Student: The target is a DUF6265 domain-containing protein from unclassified Luteitalea.

Target sequence: MLTLLLAGLTSVMAEQPQLEGLAWLGGCWQSTAGTRVVTEMWMPADGGVMIGGGRTVVAGQARAFEHLRIRADGEALVYTAVPSGQRETDFRSTATRATGFTVENLAHDFPQRIVYTRTGDASFTARVEGPGPNGPRGFDLAFRRVPCESAPPK

Starting minibinder sequence: MKKELPISEENVDKLFKAFVKKFPNYTKEEFREDLLEFFNDPPYSIFRTSALYKLVKEEYGKKPKSIEELKEFLKKI

All structures and outcomes here come from computation, not from experimental measurement.

Do E33W and A51N together leave the starting design's predicted binding intact?

Tutor: No, they impair it. The binder's Glu33 forms a salt bridge with the target's Arg63, while its Ala51 only grazes the target's Gln86. The variant cannot be placed reliably, so its contacts are unknown. Losing the charge pair may matter, but neither replacement is tested alone. The starting design remains our reference.

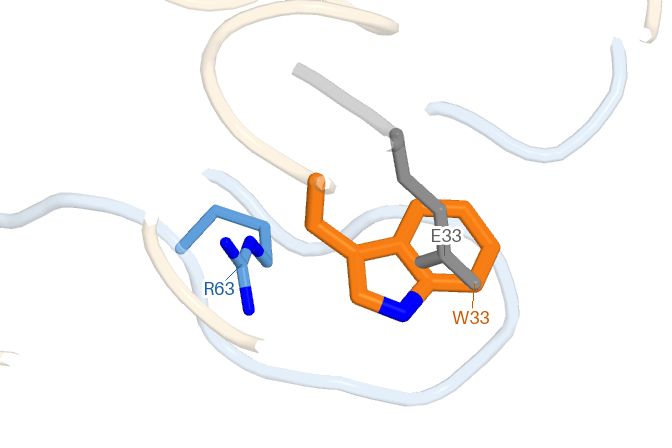
E33W near the target's Arg63, with the old side chain gray, the new one orange and target residues blue. Each close-up shows one of several predicted models, with close polar atoms joined by dashes; only those that persist from model to model count as bonds in the text.

Student: For predicted binding, is F23N with I46V an upgrade or a downgrade?

Tutor: An upgrade. The binder's loop residue Phe23 rests on the target's Gly85, whereas Asn23 just brushes Ser84, and the binder's Lys22 now meets Gly85. In helix 3, Val46 keeps isoleucine's contacts with the target's Val128 and Phe139 but loses Pro111. The contacts don't explain the gain. Both replacements enter the reference.

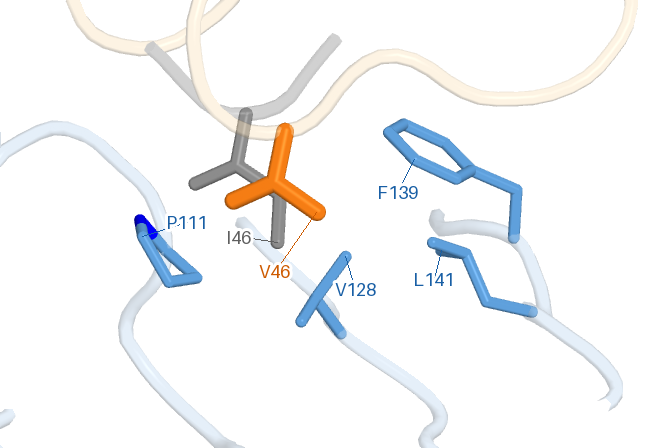
I46V beside the target's Pro111, Val128, Phe139 and Leu141.

Student: Would R48F bind weaker than the reference, or stronger?

Tutor: Much stronger, the prediction says. Arg48 in the binder's helix 3 lies near the target's Arg36, positive against positive. Phe48 makes no lasting target contact, so the gain probably comes from removing repulsion. The binder's Pro42 and Pro43 also settle against the target's Phe139, and its Ser50 regains a hydrogen bond to the target's Phe110 backbone that the previous design had lost. R48F is carried forward.

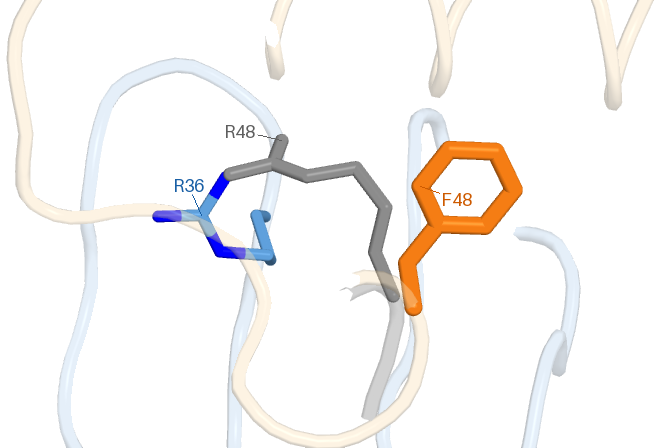
R48F near the target's Arg36.

Student: Does E68L preserve binding in the model?

Tutor: No, it impairs it severely. Glu68 in the binder's helix 4 pairs with the target's Arg137. Leucine cannot make that salt bridge, which is the likely cause, though the variant has no trustworthy pose to inspect.

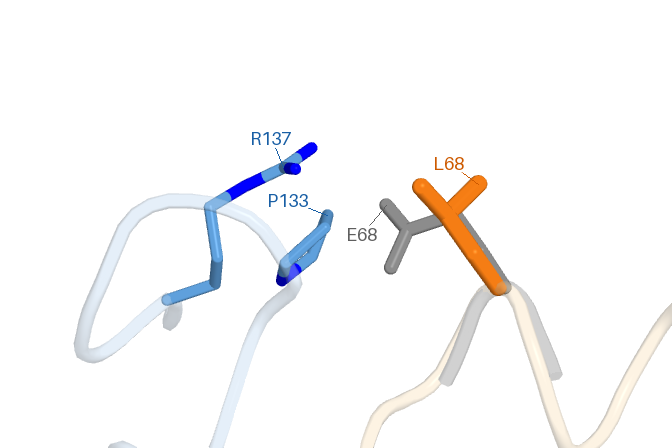
E68L laid onto the earlier design's pose, near the target's Pro133 and Arg137.

Student: Is V46I with Y53F a predicted upgrade or downgrade?

Tutor: Neither; a sideways move. The binder's Ile46 adds the target's Pro111 and Leu141 to valine's contacts. Its Phe53 lies against the target's Asp109 and Phe110, just as tyrosine does. The extra methyl and the hydroxyl both seem optional, unless their effects cancel. The reference keeps Val46 and Tyr53.

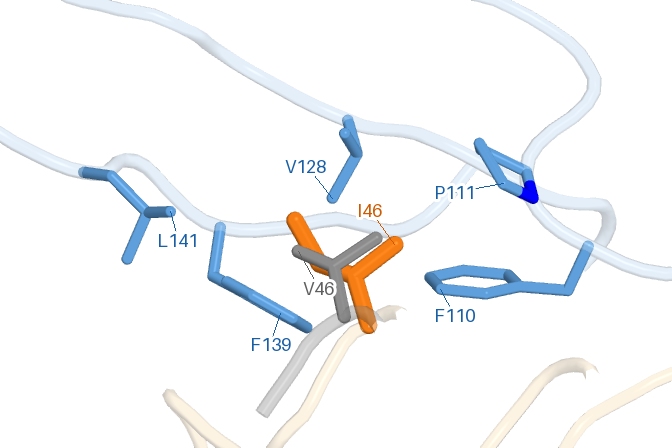
V46I among the target's Phe110, Pro111, Val128, Phe139 and Leu141.

Student: Should we expect S66Q to bind weaker or stronger?

Tutor: Probably neither; roughly equal. The binder's loop residue Ser66 sits against the target's Gly132. The longer glutamine also reaches Pro131 and hydrogen-bonds to the Gly132 backbone. Such a bond may gain little over bonding with water. Ser66 stays.

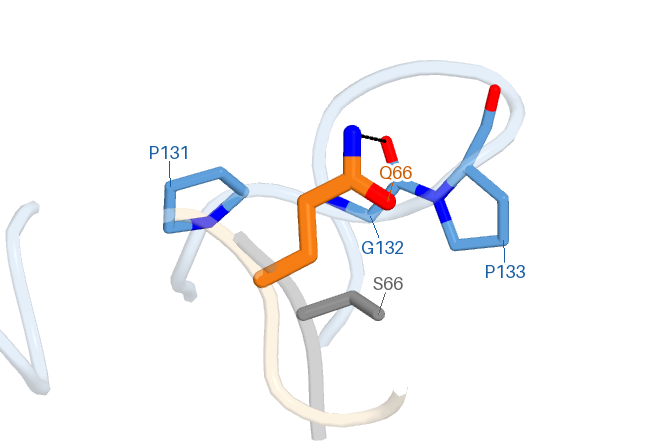
S66Q beside the target's Pro131, Gly132 and Pro133.

Student: Does predicted binding survive D34Y?

Tutor: It suffers badly. Asp34 in the binder's helix 2 makes a salt bridge with the target's Arg63. Tyrosine leans on the target's Val58 instead, and that nonpolar contact is apparently a poor substitute for the charge pair.

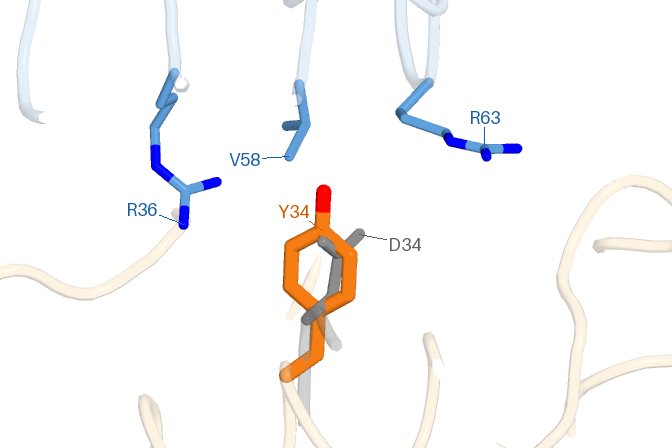
D34Y near the target's Arg36, Val58 and Arg63.

Student: Does the model make K22S an upgrade or a downgrade?

Tutor: A large downgrade. In the reference, Lys22 in the binder's helix 1 only skims the target's Gly85, and serine actually sits more snugly there. The contacts leave this loss unexplained.

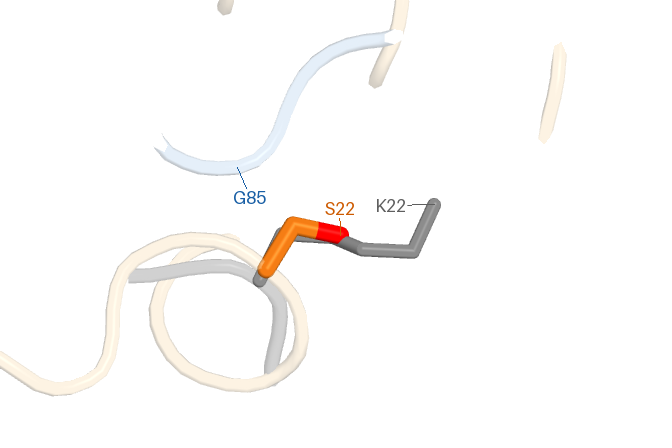
K22S beside the target's Gly85.

Student: Would N23D be expected to bind weaker or stronger?

Tutor: Weaker, most likely. The binder's Asn23 grazes the target's Ser84. Aspartate does too, and comes near the target's Arg63 without forming a salt bridge. The cause is unclear, but a negative charge near an arginine is evidently no guarantee of a gain.

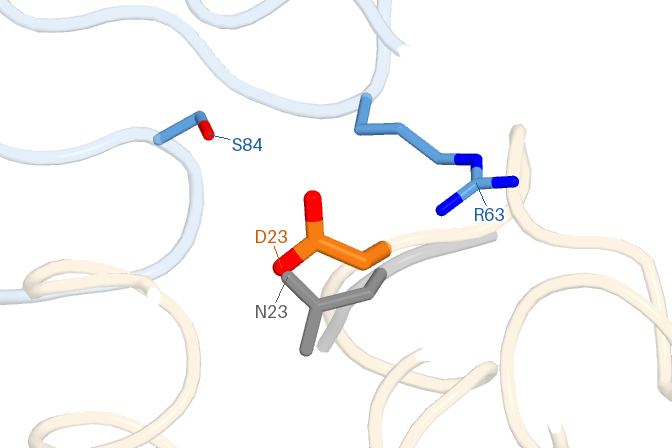
N23D near the target's Arg63 and Ser84.

Student: Do S45A and A51V leave modelled binding intact?

Tutor: No, they weaken it greatly. The binder's loop residue Ser45 has a faint contact with the target's Arg36, which alanine lacks. Val51, like Ala51, only brushes the target's Gln86. The binder's Pro42 and Pro43 lose their hold on the target's Phe139, and Pro43 its backbone hydrogen bond to Arg36. The loop may have shifted, but neither replacement can be singled out.

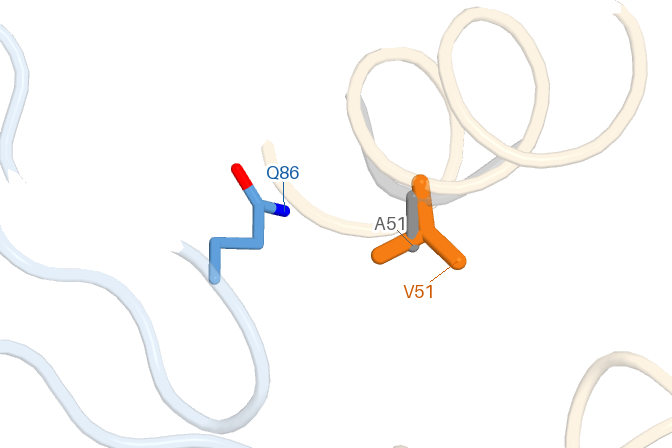
A51V beside the target's Gln86.

Student: Is Y53L an upgrade or a downgrade for predicted binding?

Tutor: A downgrade, and a steep one. Leucine at this helix 3 position of the binder meets the same target residues as tyrosine, Asp109 and Phe110. Since phenylalanine was tolerated alongside V46I, I infer that a broad aromatic face matters here and greasiness alone is not enough.

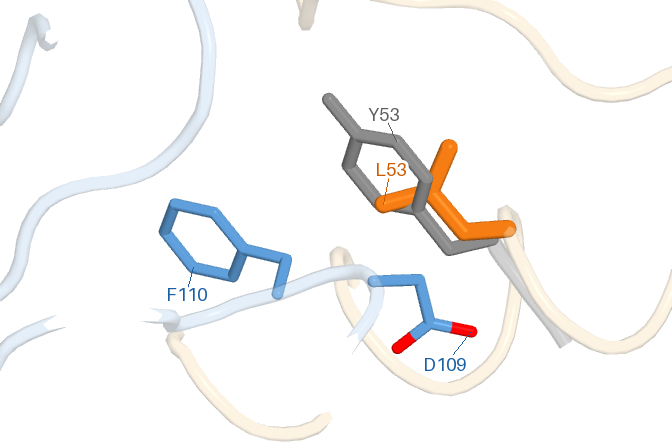
Y53L against the target's Asp109 and Phe110.

Student: Would K65G with E68R bind weaker or stronger?

Tutor: Far weaker, by the prediction. The binder's loop residue Lys65 lightly touches the target's Pro131 and Gly132, and its Glu68 pairs with the target's Arg137. No dependable pose emerges for the variant. Arg68 would bring like charges together, and the loss fits the E68L result, though glycine could also loosen the loop.

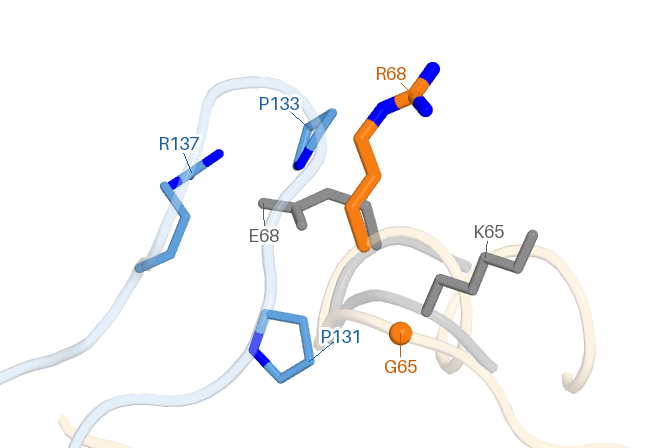
E68R and K65G laid onto the earlier design's pose, near the target's Pro131, Pro133 and Arg137.

Student: Is binding predicted to hold up with Y44G and S50G?

Tutor: No, it declines. The binder's Tyr44 lies on the target's Phe139, while Gly44 offers a backbone hydrogen bond to Arg36 instead. The binder's Ser50 hydrogen-bonds to the target's Gln86 and Phe110 backbone, but Gly50 hardly reaches either. Glycine also tends to destabilize helices. Either replacement could be responsible.

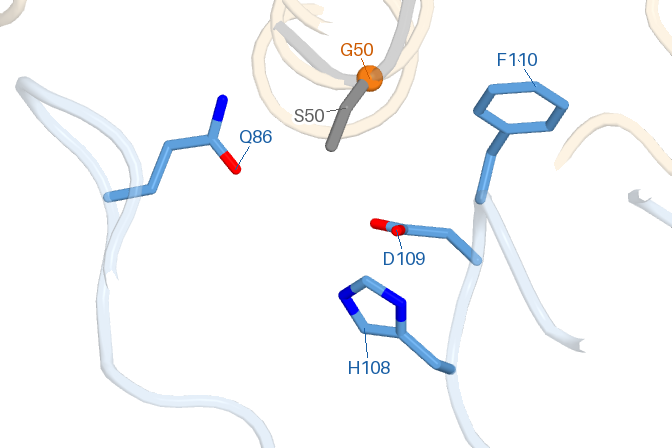
S50G near the target's Gln86, His108, Asp109 and Phe110.

Student: Is F47L a computed upgrade or downgrade?

Tutor: A major downgrade. Phe47 in the binder's helix 3 nestles against the target's Ala64, Pro83 and Ser84. Leucine keeps Ala64 and Pro83, loses Ser84, and picks up Phe65 and Glu66. The flat ring presumably fits this surface better than a branched chain does.

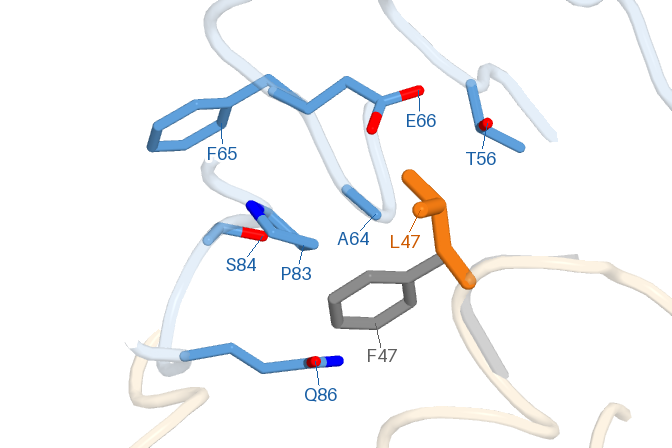
F47L among the target's Thr56, Ala64, Phe65, Glu66, Pro83, Ser84 and Gln86.

Student: Would E37I bind weaker or stronger in the model?

Tutor: Much weaker, most likely. Glu37 in the binder's helix 2 forms a salt bridge with the target's Arg36. Isoleucine makes only glancing contact with Arg36 and Val58, so little seems to compensate for the lost charge.

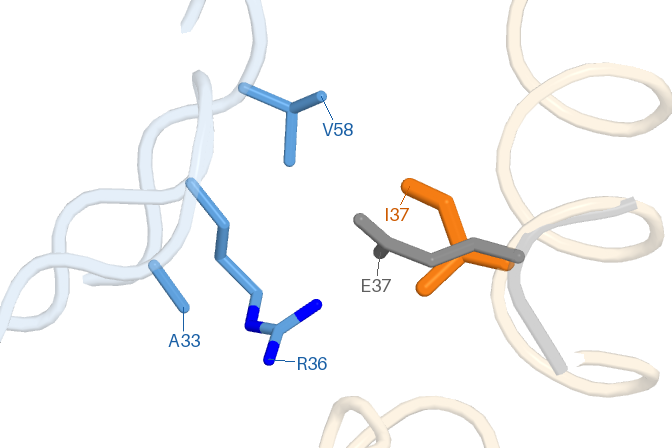
E37I near the target's Ala33, Arg36 and Val58.

Student: Does T49I leave predicted binding intact?

Tutor: Yes, essentially untouched. Thr49 in the binder's helix 3 rests on the target's Phe110, and isoleucine reaches Phe139 as well. Meanwhile the binder's Pro42 and Pro43 lose Phe139, so this may simply trade one contact for another. Thr49 stays in the reference.

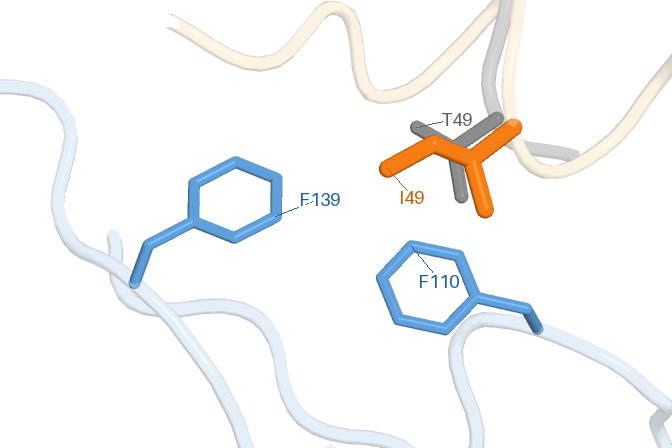
T49I beside the target's Phe110 and Phe139.

Student: Is K54V expected to be an upgrade or a downgrade?

Tutor: A large downgrade. Lys54 in the binder's helix 3 lies along the target's Gln86, hydrogen-bonds to His108 and forms a salt bridge with Asp109. Short, uncharged valine retains only a faint touch on Gln86, which probably accounts for the drop.

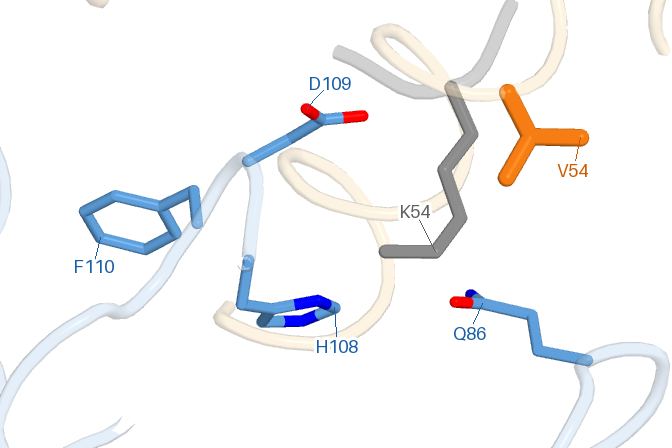
K54V near the target's Gln86, His108, Asp109 and Phe110.

Student: Would K54Q with I67V bind weaker or stronger?

Tutor: The prediction is far weaker. Although polar, the binder's Gln54 also loses the target's His108 and Asp109, and only grazes Gln86. In the binder's helix 4, Val67 keeps isoleucine's contact with the target's Phe110. Given K54V, the missing lysine is the likelier cause, but I67V may contribute.

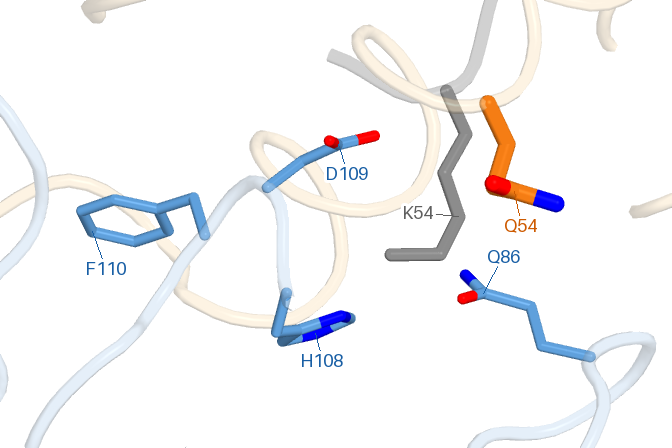
K54Q near the target's Gln86, His108, Asp109 and Phe110.

Student: Which design is best overall?

Tutor: The one carrying F23N, I46V and R48F. It is predicted to bind far better than the start, with a confidently modelled interface.

Its sequence: MKKELPISEENVDKLFKAFVKKNPNYTKEEFREDLLEFFNDPPYSVFFTSALYKLVKEEYGKKPKSIEELKEFLKKI

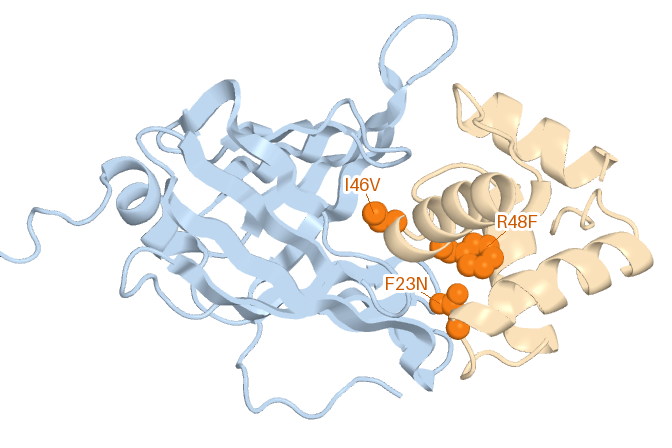
The whole final complex, with the target pale blue, the binder pale orange and side chains that differ from the start as orange spheres.

Student: So what does this target want from a binder?

Tutor: The predictions favor acidic side chains facing its arginines: the binder's Asp34 at Arg63, Glu37 at Arg36 and Glu68 at Arg137. The binder's Glu30 and Glu33 also pair with Arg63, though their individual worth is untested. The target's Asp109 and His108 call for the long, positive Lys54.

They also favor aromatic rings on the binder's helix 3, with Phe47 against the target's Ala64 and Pro83, and position 53 against Asp109 and Phe110. The binder's Val46, Thr49, Ile67 and Pro42 to Tyr44 loop cover the target's nonpolar Phe110, Val128 and Phe139, with Ser50 supplying hydrogen bonds. Binder positions 46, 49 and 66 appear to tolerate somewhat larger side chains without benefiting.

The predictions argue against a positive charge at binder position 48 near the target's Arg36, trading salt bridges for nonpolar contacts, and leucine in place of either helix 3 ring. They also favor keeping the binder's Lys22 and Asn23, light as their contacts look.